Mutating a nanobody against a YozE SAM-like protein

The target is a YozE SAM-like domain-containing protein from Bacilli.

Target sequence: MKPFYQYIQKHRNSSGTSQDSKSQLAELIYLDGDFPKTATDFTSISDYIELNSRYSQWVSQFDELWQAYLNND

Starting nanobody, numbered sequentially along the chain: QVQLQESGGGLVQPGGSLRLSCAASGSTVSSLYNGWYRQAPGKQRELVAAIRPGGSPRYADSVKGRFTISRDNAKNTVYLQMNSLKPEDTAVYYCTAYDVLRGLRYWGQGTQVTVSS

Modelled complex:
Amino acid sequence: MKPFYQYIQKHRNSSGTSQDSKSQLAELIYLDGDFPKTATDFTSISDYIELNSRYSQWVSQFDELWQAYLNND
Amino acid sequence: QVQLQESGGGLVQPGGSLRLSCAASGSTVSSLYNGWYRQAPGKQRELVAAIRPGGSPRYADSVKGRFTISRDNAKNTVYLQMNSLKPEDTAVYYCTAYDVLRGLRYWGQGTQVTVSS
């Protein structure tokens, strides 16, 4: 199973389409140097995202990306 | 489907205490990622406390040492004990449950907490 950080890279910079909120979250994660880049578990990643005010508006998009990650592995 | 109902909000003086309850139906709380969010007027909704299926609690820095999240599996209810309340804690408090296997997050309707003299 690849790390979540690696997984979301495919959602960055969707050319030729409107920037959706999942792409915006993926870019924010990419630029976050403190993000847990090796984690594969929901607990570690949800603790980081949900308790970090930088991500407070993105909980719904995180839930969607997590579901996609879980289903694509 | 999971339904969540908050209770226990109200008016309280600074330094006071309240205990919020979140009664769940449609699934057991022990199998879910449960949490409490709050939203003050004009501010973003923020996570206050969370409790995982394994029972390990997590807290926002602004409430550590003052708030305690717990779960009563027999009553299928999640609690937030709020002590040493401050005016900054004034918000609508929402309980949430996340079924990670189904990818579904559920929200309650919210309960108002007002800390004012």
């Amino acid at each position: 199973m690849k790390p979540f950080y690696q997984y979301i890279q495919k959602h960055r910079n969707s050319s030729g389409t409107s920037q959706d909120s999942k792409s915006q979250l993926a870019e924010l994660i990419y630029l976050d140097g403190d993000f847990p880049k090796t984690a594969t578990d929901f607990t570690s990643i949800s603790d980081y995202i949900e308790l970090n005010s930088r991500y407070s508006q993105w909980v719904s998009q995180f839930d969607e990306l997590w579901q996609a990650y879980l289903n694509n592995d | 489907q999971v339904q969540l109902q908050e209770s226990g909000g109200g008016l309280v003086q600074p330094g006071g205490s309240l205990r919020l309850s979140c009664a769940a139906s449609g699934s057991t709380v022990s199998s879910l990622y449960n949490g409490w969010y709050r939203q003050a007027p004009g501010k973003q909704r923020e996570l206050v406390a969370a409790i995982r299926p394994g029972g390990s609690p997590r807290y926002a820095d602004s409430v550590k040492g003052r708030f305690t999240i717990s779960r009563d599996n027999a009553k299928n209810t999640v609690y937030l004990q709020m002590n040493s309340l401050k005016p900054e804690d004034t918000a609508v408090y929402y309980c949430t449950a996340y079924d990670v296997l189904r990818g579904l997050r559920y929200w309650g309707q919210g309960t108002q907490v007002t800390v004012s003299s």

All structures and binding effects here are computed predictions that have not been tested by experiment.

Round 1 makes the mutation Arg52→Leu in the binder's CDR2 loop, exchanging a positive charge for a hydrophobic side chain. The starting design has no reliable placement on the target, so what Arg52 touches is unknown. Predicted affinity falls. The variant cannot be placed reliably either, which leaves no contacts to explain the result, and the starting design is kept.

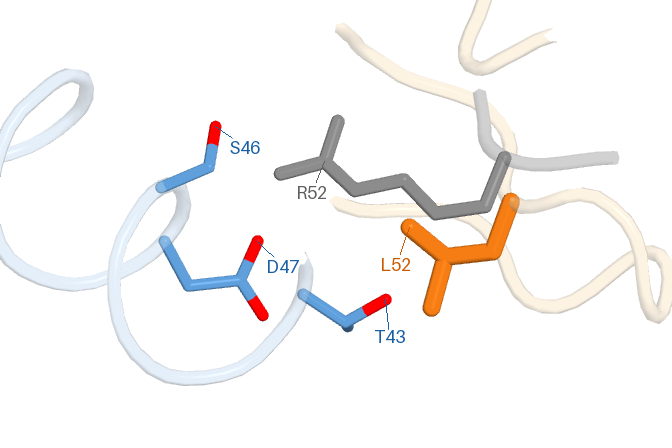
Arg52→Leu, with the old side chain in gray, the new one in orange, and target residues Thr43, Ser46 and Asp47 in blue. Throughout, dashed lines are the polar contacts of just the one model drawn; some don't hold up in repeat predictions, and the text doesn't count them.

Round 2 pairs Arg52→Leu with Gly103→Leu in CDR3, again on the starting design, where neither old residue has known contacts. The pair is predicted to be damaging. The binding mode remains uncertain, so there is no structural account of what either leucine does, and neither is carried forward.

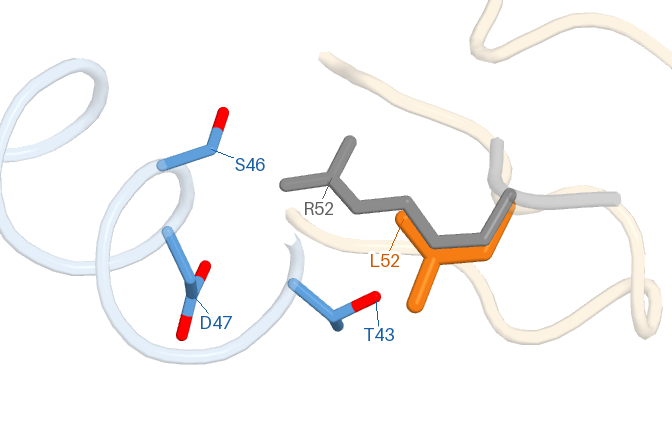
Arg52→Leu in round 2, with target residues Thr43, Ser46 and Asp47.

Round 3 combines Tyr33→Arg in CDR1 with Arg52→Thr, replacing residues whose partners are likewise unknown. Predicted affinity rises, and this becomes the best design so far. The nanobody now has a defined position. Its Arg33 lies against target Phe42 and forms salt bridges with Asp47 and Glu50, while its Thr52 only grazes target Thr43. Arginine plausibly suits this helical patch because it can cover an aromatic ring while offering positive charge to nearby carboxylates. The mutations arrive together, however, so the gain belongs to the pair.

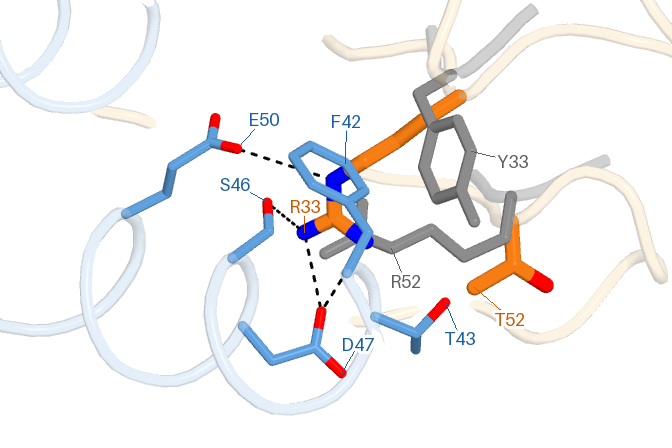
Tyr33→Arg and Arg52→Thr, with target residues Phe42, Thr43, Ser46, Asp47 and Glu50.

Round 4 tries Pro53→Thr and Gly103→Val. Binder Pro53 has no consistent contact with the target, and Gly103 makes a backbone hydrogen bond to target Gln67. The change is predicted to destabilize the complex and is dropped. The variant no longer settles into a dependable position. Proline restricts a backbone and glycine permits unusual turns, so replacing either could reshape its loop, but their effects cannot be separated here.

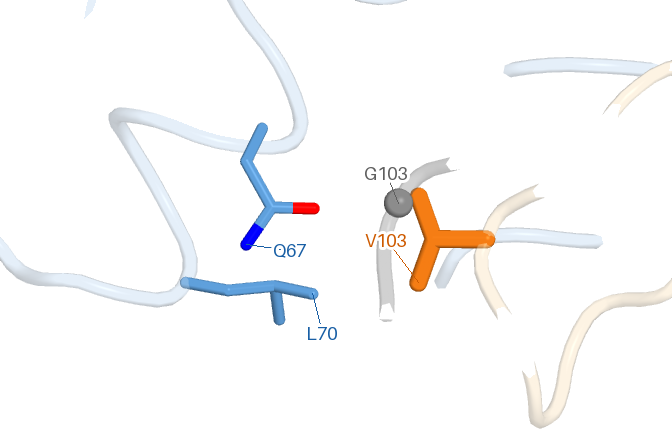
Gly103→Val, with target residues Gln67 and Leu70.

Round 5 introduces Arg33→Glu and Leu101→Val. Binder Arg33 touches target Phe42 and pairs with Asp47 and Glu50, whereas Leu101 in CDR3 has no lasting partner. Predicted affinity falls sharply, and no clear binding mode remains. Putting a negative charge beside the target's acidic residues is the likely problem, although the valine may contribute.

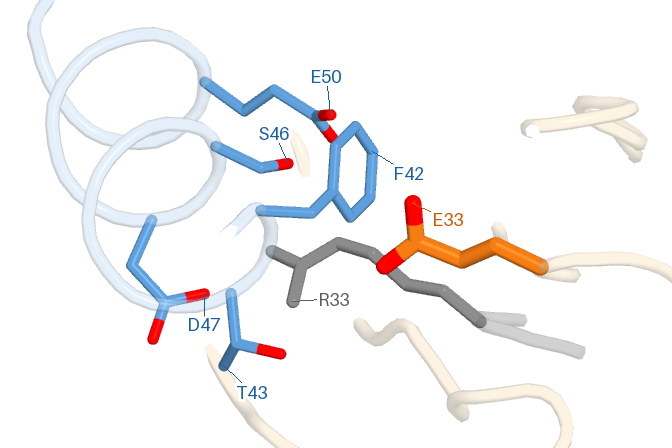
Arg33→Glu, with target residues Phe42, Thr43, Ser46, Asp47 and Glu50.

Round 6 makes Arg33→Ile alone, replacing the same contacts with target Phe42, Asp47 and Glu50. It is predicted to be severely damaging, and the nanobody's placement becomes uncertain. Isoleucine could in principle rest against a phenyl ring, but it cannot form salt bridges. This single mutation suggests that hydrophobic surface is not enough at position 33, and that arginine's charge or reach matters.

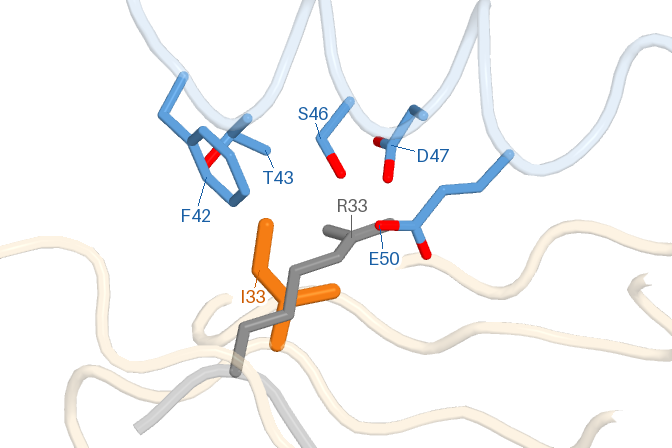
Arg33→Ile, with target residues Phe42, Thr43, Ser46, Asp47 and Glu50.

Round 7 applies Gly103→Leu to the round 3 design, in which the glycine has its backbone hydrogen bond to target Gln67. The mutation is predicted to stabilize the complex greatly, giving a new best design so far. In place of that bond, Leu103 nestles against target Gln67 and Leu70, probably burying helix surface that glycine leaves exposed. Valine in round 4 is shorter, branches closer to the backbone and comes with a second mutation, any of which could explain the difference. The same leucine is part of the losing pair in round 2, so its benefit seems to depend on the residues at 33 and 52.

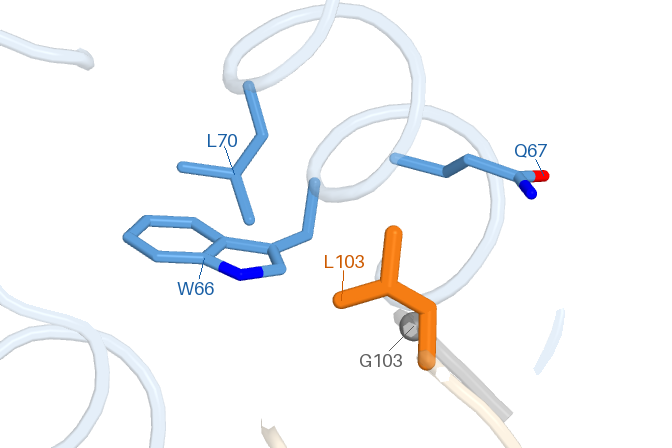
Gly103→Leu, with target residues Trp66, Gln67 and Leu70.

Round 8 tests Arg105→Asn in CDR3. The arginine forms salt bridges with target Glu50 and Asp63 and leans on Val59. Predicted affinity falls steeply. The variant has no trustworthy position on the target, presumably because a short, neutral amide can neither span the gap between those acids nor balance their charge.

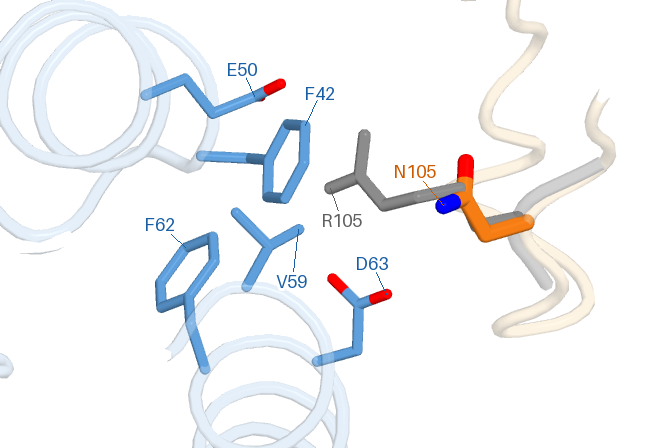
Arg105→Asn, with the variant laid onto the earlier design's pose beside target residues Phe42, Glu50, Val59, Phe62 and Asp63.

Round 9 combines Arg33→Gln with Tyr98→Met in CDR3. Both old residues touch target Phe42, and in the best design so far Arg33 also hydrogen-bonds to target Ser46 alongside its salt bridges. The pair is predicted to destabilize the complex strongly, and the binding mode is unresolved. Glutamine can hydrogen-bond but lacks charge, and methionine is hydrophobic but lacks a flat ring. Either loss could account for the result.

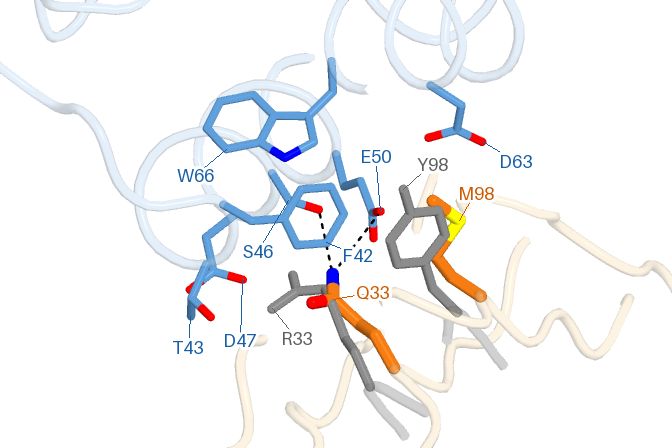
Arg33→Gln and Tyr98→Met, with target residues Phe42, Thr43, Ser46, Asp47, Glu50, Asp63 and Trp66.

Round 10 makes Tyr59→Lys in CDR2 together with Tyr98→Phe. Binder Tyr59 just brushes target Leu51, and Tyr98 rests on Phe42. Predicted affinity falls, so both tyrosines stay. Lys59 keeps the marginal contact with Leu51, while Phe98 still meets Phe42 and now also touches target Asp63. A ring without a hydroxyl may be a poorer neighbor for that carboxylate, but the contacts change little and do not show which mutation is responsible.

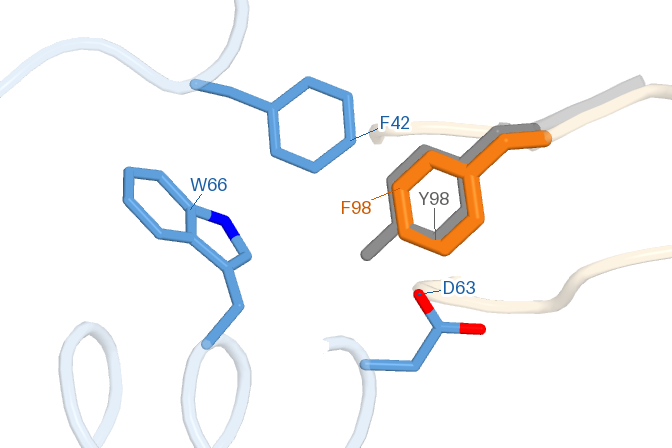
Tyr98→Phe, with target residues Phe42, Asp63 and Trp66.

Round 11 tries Arg33→Lys and Arg58→Tyr. Binder Arg33 engages target Phe42, Ser46, Asp47 and Glu50, and Arg58 in CDR2 lies against Asp47 in a salt bridge of its own. The combination is predicted to be highly damaging, and the variant cannot be positioned with confidence. Lysine retains the charge but not arginine's broad, flat hydrogen-bonding group, while tyrosine removes a charge altogether. Both may weaken the pairing around Asp47, so this round does not tell us how lysine would fare alone.

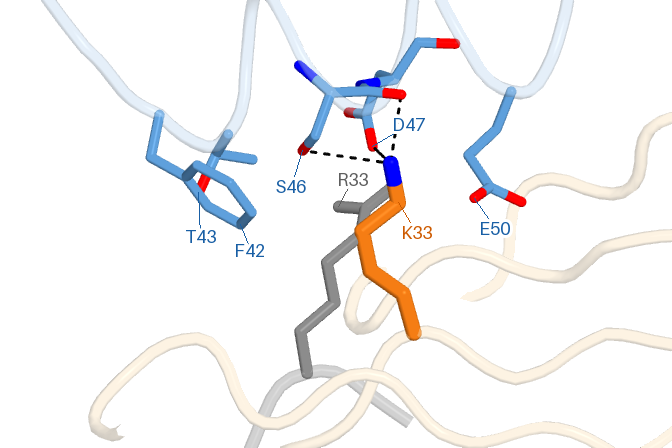
Arg33→Lys, with target residues Phe42, Thr43, Ser46, Asp47 and Glu50.

Round 12 makes Arg105→Tyr, at the residue that links target Glu50 and Asp63 and touches Val59. Predicted affinity falls a long way, and no definite placement emerges. Tyrosine is much larger than the asparagine of round 8 but is also neutral, which suggests that bulk and a hydroxyl cannot substitute for the salt bridges.

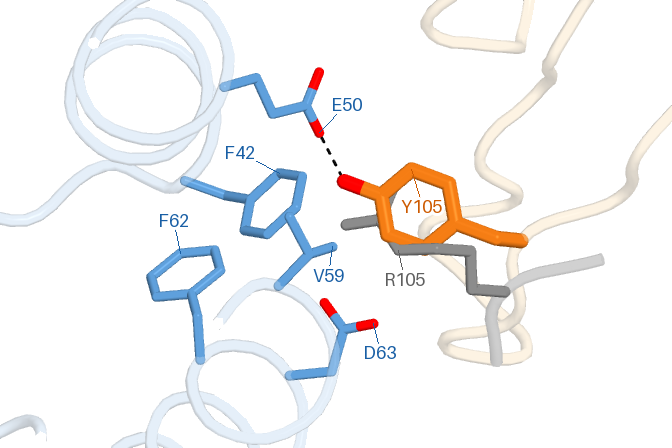
Arg105→Tyr, with target residues Phe42, Glu50, Val59, Phe62 and Asp63.

Round 13 introduces Val100→Tyr in CDR3, where the valine sits against target Phe42. The mutation is predicted to be advantageous and joins the best design so far. Tyr100 has the same partner, so the gain may come from a broad aromatic ring covering Phe42 more fully than valine does. Elsewhere, binder Arg33 loses its hydrogen bond to target Ser46, which therefore appears dispensable.

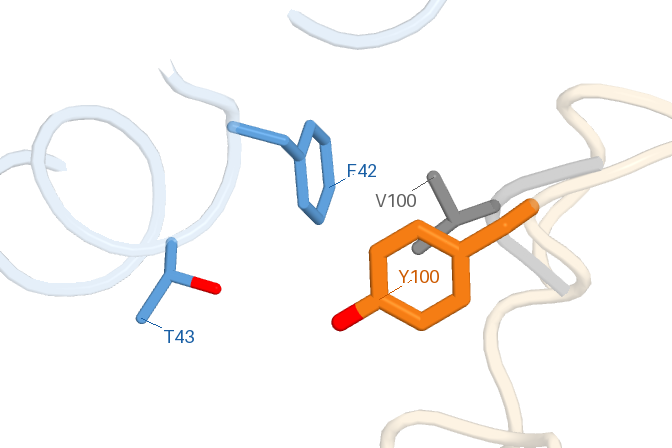
Val100→Tyr, with target residues Phe42 and Thr43.

Round 14 tests Arg105→Lys. At this stage the arginine pairs with target Glu50 and Asp63 and lies against both Val59 and Asp63. The mutation is predicted to destabilize the complex severely. The nanobody adopts a different pose, in which Lys105 keeps only the salt bridge to Glu50. Taken with the asparagine and tyrosine variants, this implies that the site needs more than charge or size alone. Arginine's forked guanidinium group can face separate carboxylates at once, which is harder for lysine's compact amino group.

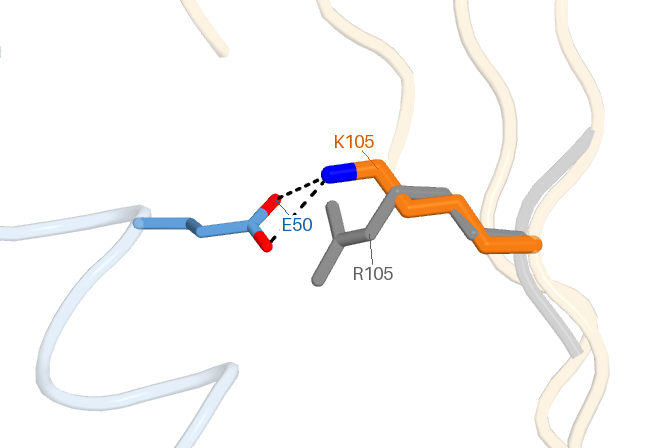
Arg105→Lys, with the old binder laid onto the new pose beside target residue Glu50.

Round 15 combines Tyr100→Leu with Leu103→Ala. Binder Tyr100 covers target Phe42, and Leu103 contacts Gln67 and Leu70. Predicted affinity falls sharply. Leu100 still reaches Phe42, but Ala103 hardly meets its partners, and the return of the hydrogen bond from binder Arg33 to target Serine 46 does not compensate. Lost packing at position 103 would agree with round 7, although removing the ring at position 100 may add to the cost.

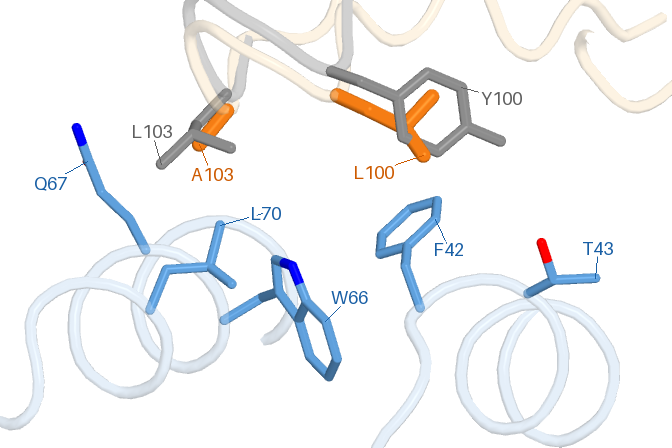
Leu103→Ala and Tyr100→Leu, with target residues Phe42, Thr43, Trp66, Gln67 and Leu70.

Round 16 makes Thr28→Pro in CDR1, where the threonine has no persistent target contact. The mutation is predicted to be tolerated, with essentially no change, and is not adopted. Pro28 makes no regular contact either, and the loop apparently accommodates a stiffer backbone at this point.

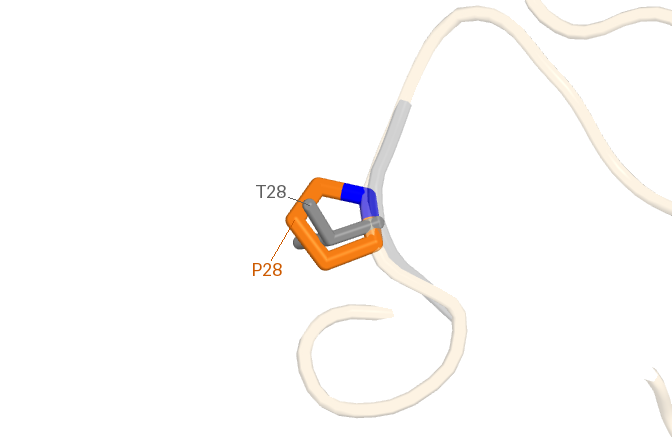
Thr28→Pro, with no target residue close enough to be drawn.

Round 17 tries Gly54→Asp in CDR2, at a glycine with no stable partner on the target. Predicted affinity stays about level, and the glycine is retained. Asp54 also stays clear of the target, which probably explains why an added negative charge costs little despite the acidic binding site.

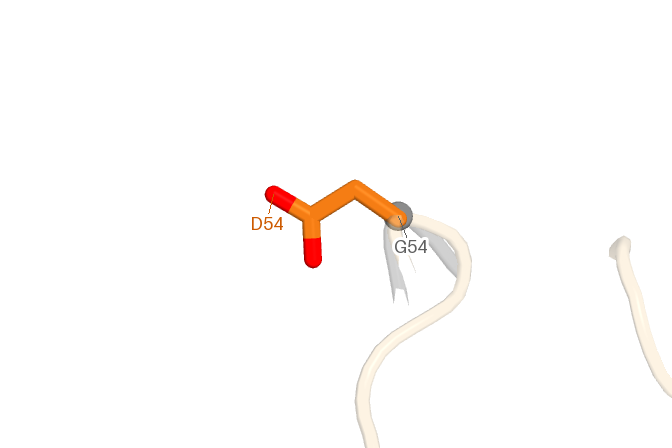
Gly54→Asp, with no target residue near enough to appear.

Round 18 pairs Arg33→Gly with Tyr98→Glu. Both old side chains rest on target Phe42, and Arg33 also bridges to Asp47 and Glu50. The pair is predicted to be very damaging, and the nanobody's position is no longer well defined. Glycine removes the side chain that makes those salt bridges, while glutamate replaces a ring with a negative charge near an acidic surface. Both are plausible causes, and their shares are unknown.

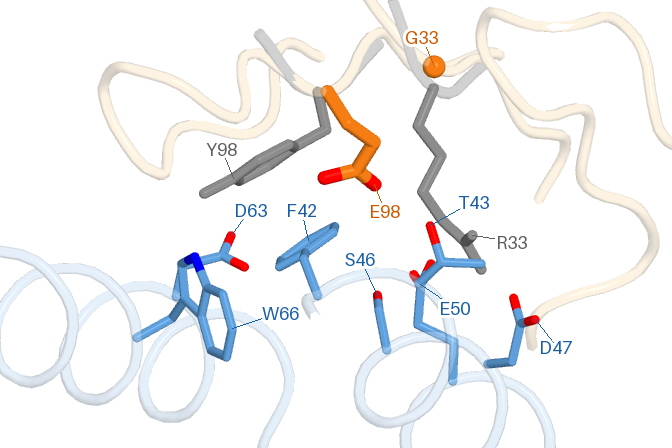
Arg33→Gly and Tyr98→Glu, with the variant laid onto the earlier design's pose beside target residues Phe42, Thr43, Ser46, Asp47, Glu50, Asp63 and Trp66.

The best design overall is the one from round 13, carrying Tyr33→Arg, Arg52→Thr, Val100→Tyr and Gly103→Leu. Its predicted affinity is far above that of the starting nanobody, and its interface is modeled with confidence.

Final sequence: QVQLQESGGGLVQPGGSLRLSCAASGSTVSSLRNGWYRQAPGKQRELVAAITPGGSPRYADSVKGRFTISRDNAKNTVYLQMNSLKPEDTAVYYCTAYDYLRLLRYWGQGTQVTVSS

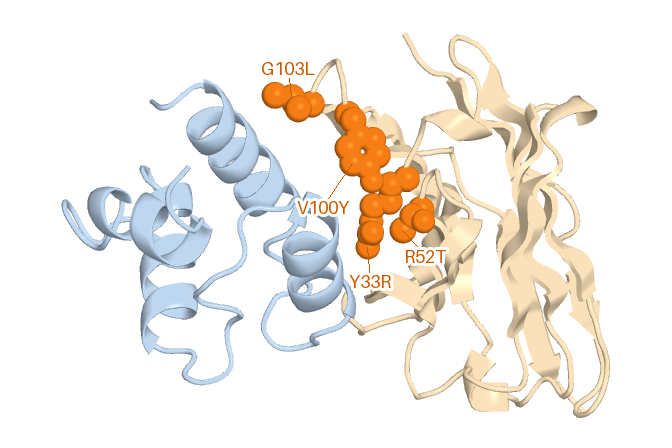
The whole final complex, with the target in pale blue, the binder in pale orange, and the side chains that differ from the start as orange spheres.

Against this target, the predictions favor a binder that meets the acidic helical surface with arginines. Binder Arg33 pairs with target Asp47 and Glu50, and Arg105 links Glu50 to Asp63. Single mutations support both, most thoroughly at position 105, where even lysine is a poor substitute. Binder Arg58 also pairs with Asp47, though its contribution is never isolated. From the framework, Tyr37 hydrogen-bonds to target Glu50 and Leu47 lies against Glu50 and Leu51, but neither is tested by mutation.

Around these charges, the predictions favor side chains large enough to cover the target's nonpolar surface: tyrosines at binder positions 98 and 100 against Phe42, and leucine at 103 against Gln67 and Leu70. The evidence is direct for positions 100 and 103, and comes only from paired mutations for 98. Positions 28 and 54, outside the interface, accept the changes tried without benefit. The changes to avoid, on these predictions, are neutralizing or reversing the interface arginines, treating lysine as their equivalent, and shrinking the side chains that cover target Phe42 and Leu70.